The surface that this minibinder covers is built around a few strands of the target, where leucine, isoleucine and tyrosine side chains form a nonpolar patch. On one side lie a loop and a short helix bearing an arginine, and on the other a helix studded with glutamate and lysine. The target is a protein from Eubacteriaceae containing a HicB-like antitoxin domain, and the binder is a helical chain of 67 residues.

Target sequence: MLKIYPAVYHTEDGKIICHFPDLPEVPAFSGEDKESVAEKAKEVLGRYYVKKSQDRETIPDPSNARLMQAEGDDVIEYVYTDIDQYWDNTKAKEIWV

Starting binder: SNLKSMSLKELEEVLERVAKEFGEDPAKQVFDNVMEAIEQVPDDADLVAAAVVKDRTKELRKEKAAN

Predicted starting complex, target first:
């Protein structure tokens, strides 16, 4: 099952910081470069979605990235992932959001 | 920085190149992934298509280089 959400990236103190505007409960995360943070964003999204689904909590719908405004050095990109790989109950118990 | 978009014509051209480089089955999978993602954000279909194609093409090239 494929899921897609817009993500916002910016640079702070030489690191790339990413967050999902639609998912305020998900803490921002960082990495050394855009590509590595973008790959991490797939896992962050997938694990969050599975956790919320397992807890039977509501999950916000994805926003329209075209309507979002980038501020400063912000970069907006869709993050796309297949969440089926994250349904492993053993790994789900290890997830921290 | 700026959001990248993909027209229907560009999508058809990219899928044709994917089929030529990786085969018809990978190209069909990319198309199906694009359509499934567009259903979630239909008003952004062109931006969604660009993002999915970029990601899938990158993964296909990584798999080919690893073999």
């Amino acid at each position: 099952m494929l899921k897609i959400y817009p993500a916002v990236y910016h640079t702070e103190d030489g690191k790339i910081i990413c967050h999902f505007p639609d998912l305020p409960e998900v803490p921002a995360f960082s990495g050394e470069d855009k590509e590595s943070v973008a790959e991490k964003a797939k896992e962050v999204l997938g694990r969050y979605y599975v956790k919320k689904s397992q807890d039977r909590e509501t999950i916000p719908d994805p926003s329209n990235a075209r309507l979002m405004q980038a501020e400063g050095d912000d970069v907006i990109e869709y993050v796309y992932t297949d969440i089926d790989q994250y349904w492993d109950n053993t790994k789900a118990k290890e997830i921290w959001v | 920085s700026n959001l990248k978009s993909m027209s229907l014509k560009e999508l058809e051209e990219v899928l044709e190149r994917v089929a030529k480089e990786f085969g018809e089955d990978p190209a069909k999978q990319v198309f199906d992934n694009v359509m499934e993602a567009i259903e979630q954000v239909p008003d952004d279909a062109d931006l969604v298509a660009a993002a999915v194609v970029k990601d899938r093409t990158k993964e296909l090239r990584k798999e080919k280089a690893a073999n």

All structures and binding effects described here are computed predictions, and none has been measured.

In the starting model, the binder's second helix lies along target L2, K3 and I4. The loop that follows meets target P62, N64, A65, R66 and Y78, and the third helix runs across target Y78 and Y80 toward E35, E39 and K42. Each variant changes the binder and is compared with its parent, the best design up to that point.

The first variant is D46Q + D55Y. In the parent, binder D46 forms a salt bridge with target R66, while binder D55 pairs with target K42, rests on Y80 and sits near the like charge of E39. The variant's predicted affinity decreases, and the parent is kept. Q46 makes no lasting contact, and Y55 lies against target K42, V79 and Y80. The added aromatic surface probably fails to repay the lost charge pairs.

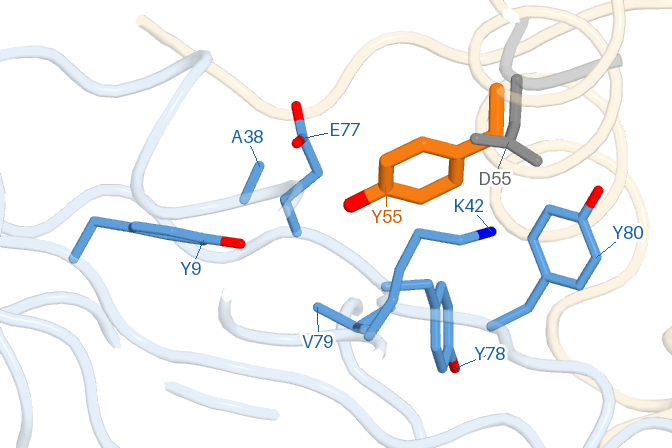
The D55Y change, with the old side chain in gray, the new one in orange, and target residues including K42, V79 and Y80 in blue. Throughout, dashed lines are the polar contacts of just the one model drawn; some don't hold up in repeat predictions, and the text doesn't count them.

Variant D44→P + L47→A alters the loop and the helix after it. Binder D44 touches target N64, pairs with R66, and hydrogen-bonds to Y78 and the backbone of A65 and R66; binder L47 leans on target R66 and Y78. In the prediction this looks like a far worse binder than the parent, and it is set aside. The model cannot place it reliably, so its contacts are unknown. Proline lacks the carboxylate and alanine most of the leucine's bulk, and either loss could contribute.

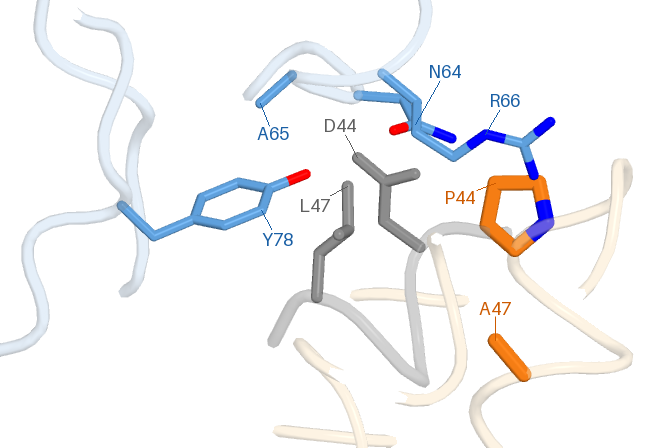
The D44→P + L47→A changes beside target N64, A65, R66 and Y78.

D44→Q changes that same aspartate alone, at the center of its network with target A65, R66 and Y78. Relative to the parent, the computed affinity is lower, and the change is dropped. Q44 hydrogen-bonds to target N64 and R66, but the salt bridge and the bonds to A65 and Y78 are gone. The site appears to prefer a short, charged side chain, as exposed backbone amides at the start of a helix often do.

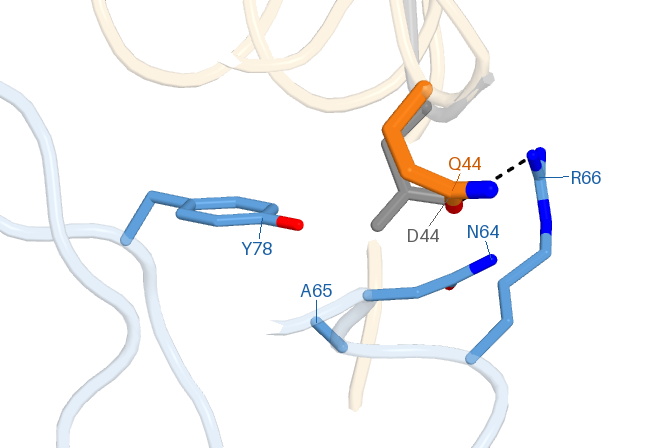
The D44→Q change among target N64, A65, R66 and Y78.

K54→M + K58→A removes the binder lysines that pair with target E77 and with target E35 and E39, respectively. The predicted result is a wash, and the parent stays. Neither new residue holds a contact, although binder K62 now pairs with target E35. These salt bridges may be worth little because water competes for the charges, or K62 may make up the difference.

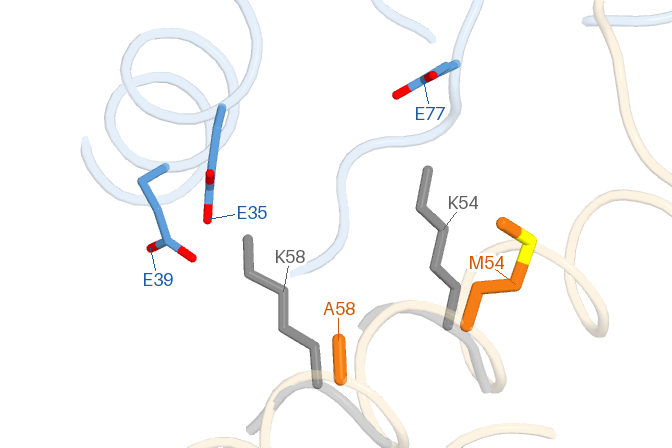
The K54→M + K58→A changes with target E35, E39 and E77.

K54→R exchanges the lysine facing target E77 for another basic residue. Modelled affinity for the target is maintained, and the change is not adopted. R54 forms the same salt bridge, so the broader guanidinium group seems to add nothing here.

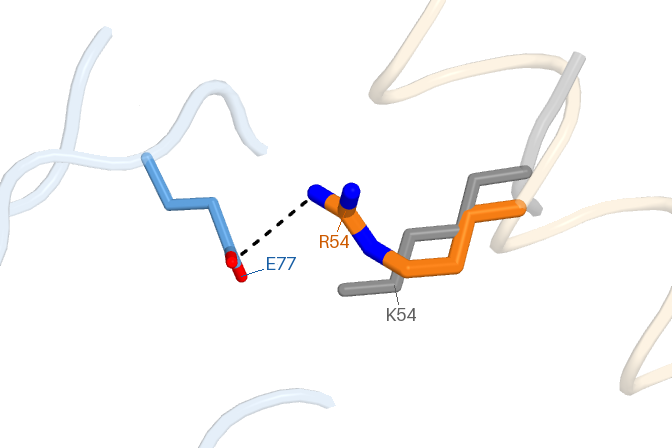
The K54→R change opposite target E77.

In N33→E + K58→A, the old asparagine touches target L2 and hydrogen-bonds to Y80, and the old lysine pairs with target E35 and E39. This variant is expected to bind worse than the parent and is discarded. E33 still touches L2 but loses the bond to Y80, and A58 has no steady partner. Since K58→A was tolerated alongside K54→M, suspicion falls on the new charge beside a nonpolar patch, though N33→E is not tested alone.

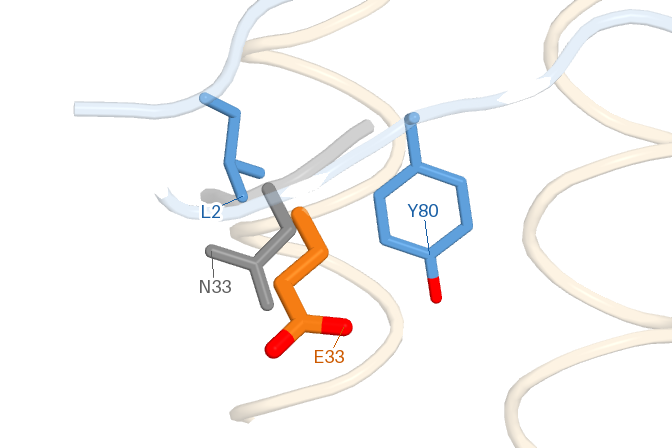
The N33→E change next to target L2 and Y80.

E24→S + A37→L changes two residues of the second helix: E24 has no stable contact with the target, and A37 touches target I4. Computed affinity is higher than the parent's, and this variant becomes the new parent. L37 spreads over target L2, K3, I4 and Y80, while S24 remains free and binder R56 leaves target Y80. Fuller burial of the nonpolar patch is the likely reason, although a contribution from S24 cannot be excluded.

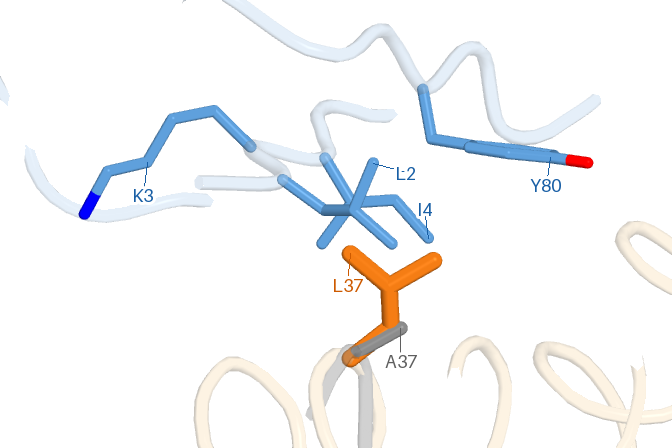
The A37→L change with target L2, K3, I4 and Y80.

L37→A + D55→E returns the leucine on that patch to alanine and lengthens the aspartate that now pairs with target K42 and hydrogen-bonds to Y80. The prediction is a large step backward, and the parent stands. A37 reaches only target I4. E55 keeps the salt bridge, but loses the bond to Y80 and lies near the negative charge of target E39. Both the uncovered patch and the longer acid may carry a cost.

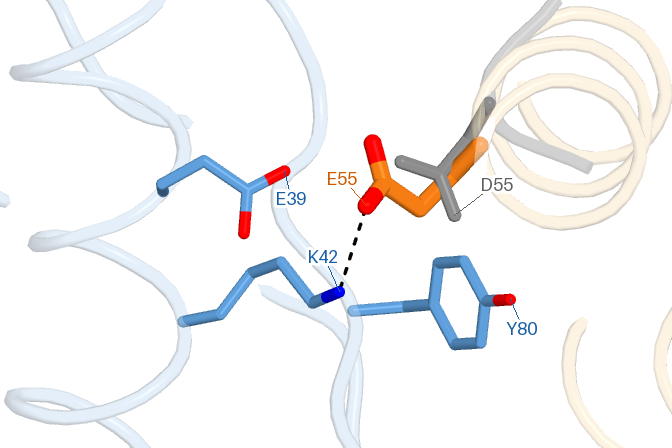
The D55→E change near target E39, K42 and Y80.

L3→F + D44→H replaces the binder leucine resting on target A65 and I76, together with the aspartate bonded to target A65, R66 and Y78. Predicted affinity falls steeply, and neither change is kept. F3 touches the same residues as the leucine. H44 retains target N64 and the bond to Y78, but loses the salt bridge and backbone bonds. This fits the earlier evidence for aspartate, although the effect of F3 cannot be separated.

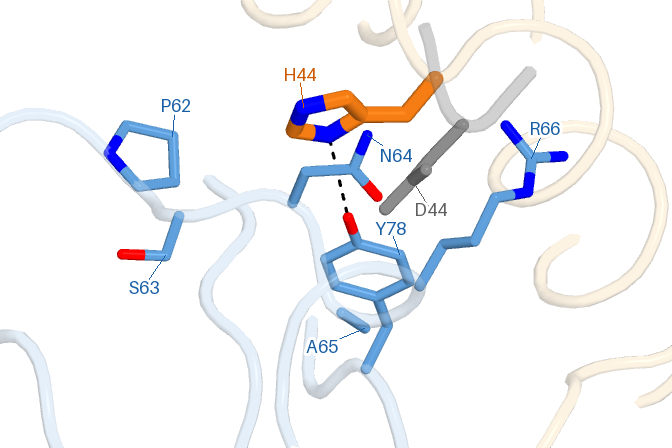
The D44→H change beside target P62 through R66 and Y78.

E12→Q neutralizes a glutamate in the binder's first helix that has no regular partner on the target. In the model it looks like neither a better nor a worse binder than the parent, which is retained. Q12 is equally unengaged, as would be expected for a position away from the interface.

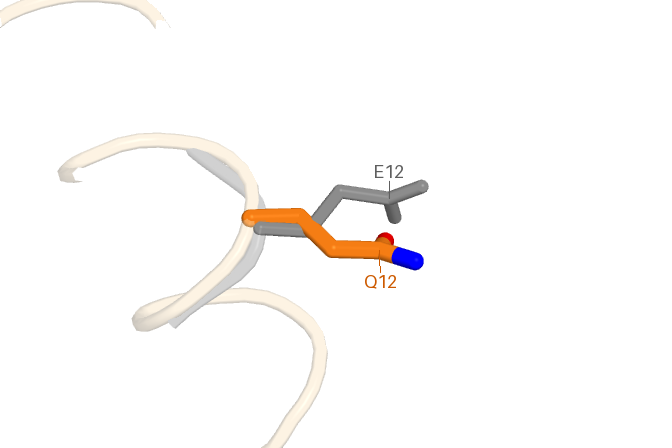
The E12→Q change, with no target residue near enough to be drawn.

In D43→G + K58→R, the old aspartate makes a backbone hydrogen bond to target R66, and the old lysine lies against target E35 in a salt bridge. Affinity is predicted to exceed the parent's, and both changes are carried forward. G43 only grazes target N64 and R66, but binder P42 gains a backbone bond to N64 as binder V41 loses touch with it. R58 keeps the pairing with E35. Glycine may let the loop settle differently, or arginine may pair more favorably; the variant does not distinguish them.

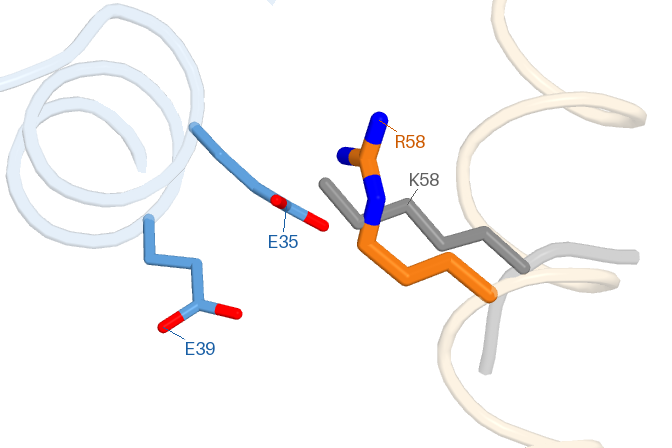
The K58→R change facing target E35 and E39.

D46→Q + V52→F changes the aspartate paired with target R66 and the valine resting on target Y80. The computed outcome is a major setback, and the parent remains. Q46 loses its salt bridge and F52 still touches only Y80, while binder L37 lets go of target K3 and binder K54 of target E77. The ring may crowd the interface. Both variants containing D46→Q fare poorly, which also suggests, without isolating it, a role for that charge.

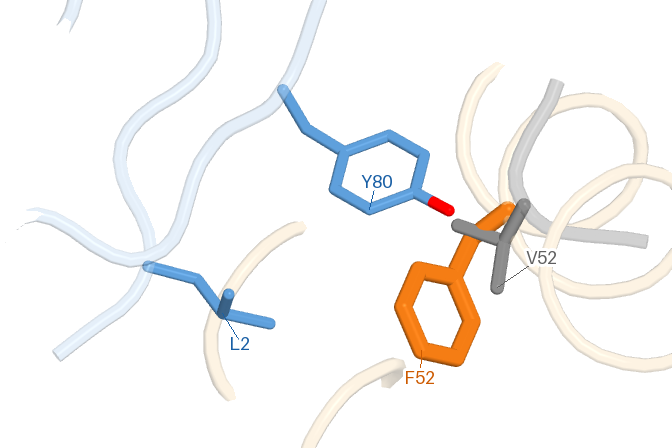
The V52→F change with target L2 and Y80.

L37→Y + K54→H replaces the leucine covering target L2, K3, I4 and Y80, and the lysine that pairs with target E77 near target K34. Modelled affinity decreases sharply, and the variant is rejected. Y37 touches the same residues as the leucine, and H54 has no steady contact. Binder A51 gains a backbone bond to target Y80, but contacts elsewhere with target N64, I76 and Y78 are lost. Because position 54 tolerated other changes, a plausible reading is that tyrosine is too bulky and shifts the binder.

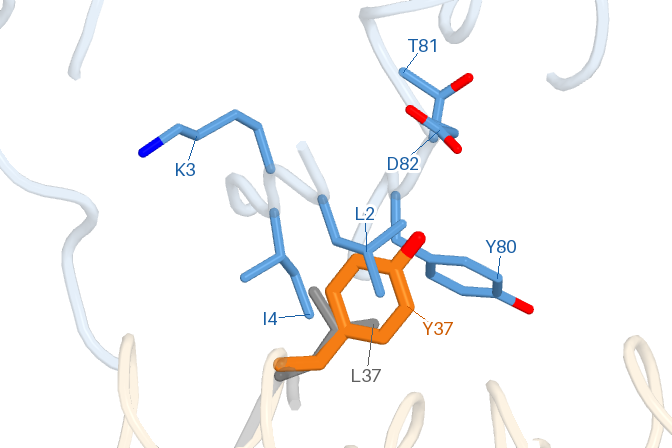
The L37→Y change among target L2, K3, I4, Y80, T81 and D82.

In Q40→E + V41→L, the old glutamine lies on target K3 and I4 and hydrogen-bonds to the backbone of L2 and I4; the old valine touches target I4, P62 and Y78. The variant is predicted to be a worse binder than the parent and is not kept. L41 retains the valine's partners, whereas E40 trades its contacts for a salt bridge with target K3. Binder P42 also loses its bond to target N64. An amide can both donate and accept hydrogen bonds along a strand, and a carboxylate only accepts, which may explain the decline.

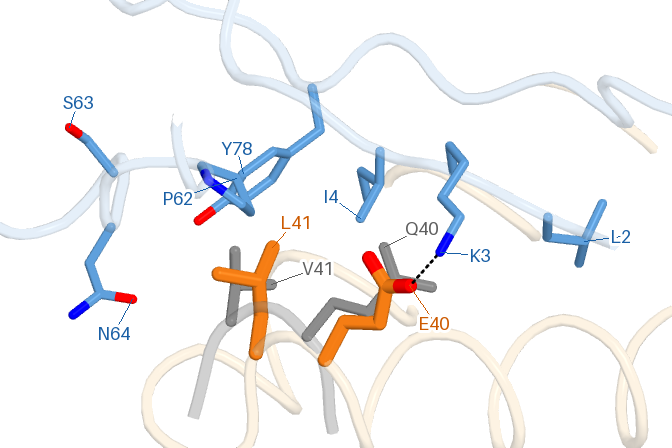
The Q40→E + V41→L changes with target L2, K3, I4, P62 and Y78.

V52→I + D55→K alters two binder residues that rest on target Y80, of which D55 also hydrogen-bonds to it and pairs with target K42. Computed affinity is far lower than the parent's, and both changes are dropped. I52 stays on Y80, but K55 scarcely reaches it and has no salt bridge, and binder K54 parts from target E77. Reversing the charge opposite K42 is the likelier cause, though the extra bulk at position 52 may add to it.

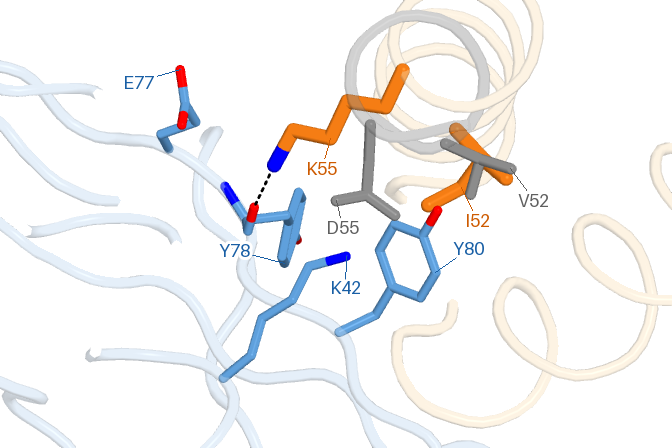
The V52→I + D55→K changes near target K42, E77, Y78 and Y80.

S1→R changes the binder's first residue, which has no persistent contact with the target. The prediction marks a long step backward, so serine stays. R1 finds no partner either, and binder L3 loses its hold on target A65 and I76. The terminus may be displaced, but the contacts do not explain why, or why the effect is so large.

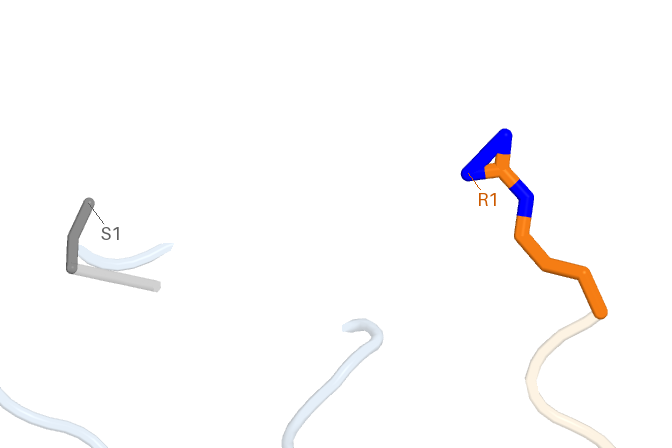
The S1→R change, with the old binder laid onto the new pose and no target residue close enough to draw.

L47→I swaps the leucine lying against target R66 and Y78 for its isomer. The variant's predicted affinity increases, and it becomes the parent. I47 touches the same residues, and binder G43 gains a backbone hydrogen bond to target R66. The gain belongs to this change alone, perhaps because branching nearer the backbone seats the adjoining loop more snugly.

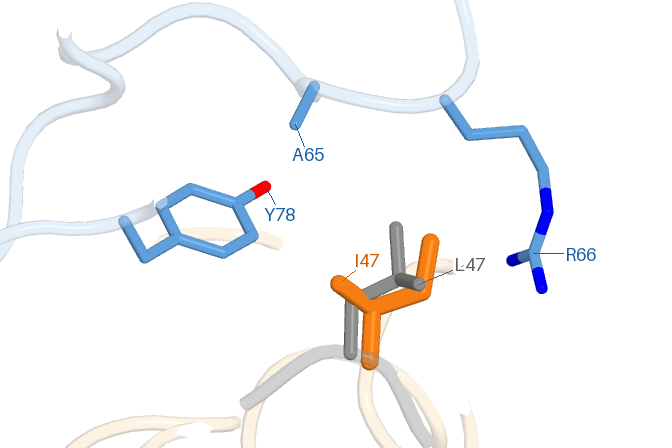
The L47→I change beside target A65, R66 and Y78.

G43→L + D44→N replaces the glycine whose backbone bonds to target R66 and the aspartate engaged with target N64, A65, R66 and Y78. In the model this looks like a much worse binder than the parent, and it is set aside. L43 only brushes R66. N44 hydrogen-bonds to N64, R66 and Y78 but lacks the salt bridge and the bond to A65. Binder P42 also loses target N64, and binder V48 lifts off target I4 and Y78. Lost charge and reduced loop flexibility could both contribute.

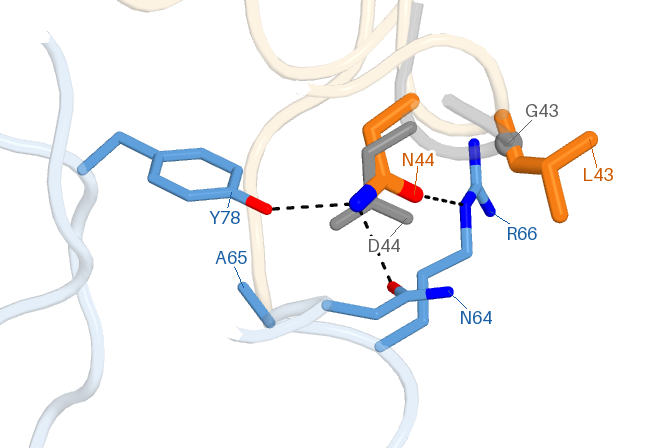
The G43→L + D44→N changes with target N64, A65, R66 and Y78.

The best design overall therefore carries E24→S + A37→L + D43→G + L47→I + K58→R. It is predicted to bind far better than the starting design, and its interface is modelled with confidence.

Final binder: SNLKSMSLKELEEVLERVAKEFGSDPAKQVFDNVMELIEQVPGDADIVAAAVVKDRTRELRKEKAAN

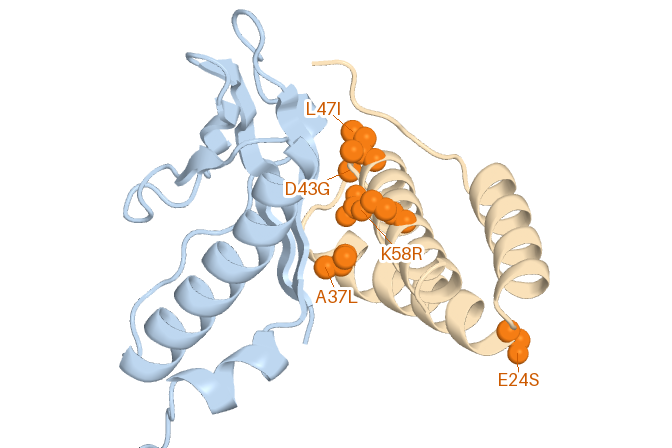
The whole final complex, with the target in pale blue, the binder in pale orange, and side chains that differ from the start as orange spheres.

The predictions favor a binder that covers the target's nonpolar patch with aliphatic side chains of moderate size. These are leucine at binder position 37 over target L2, I4 and Y80, isoleucine at 47 against target R66 and Y78, and valines at binder positions 41, 48 and 52. The clearest polar preference is aspartate at binder position 44, where it meets the backbone of target A65 and R66, the charge of R66 and the hydroxyl of Y78. With less certainty, since the evidence comes from paired changes, they favor glycine at 43, glutamine at 40 along the target's first strand, and aspartates at 46 and 55 opposite target R66 and K42.

Binder positions 12 and 54 appear more forgiving, and arginine at 58 suits target E35 and E39, although a positive charge there does not seem essential. The predictions argue against replacing binder D44 or placing arginine at position 1. More tentatively, they also argue against aromatic rings at 37 or 52, acids at 33 or 40, and a longer or positive side chain at 55.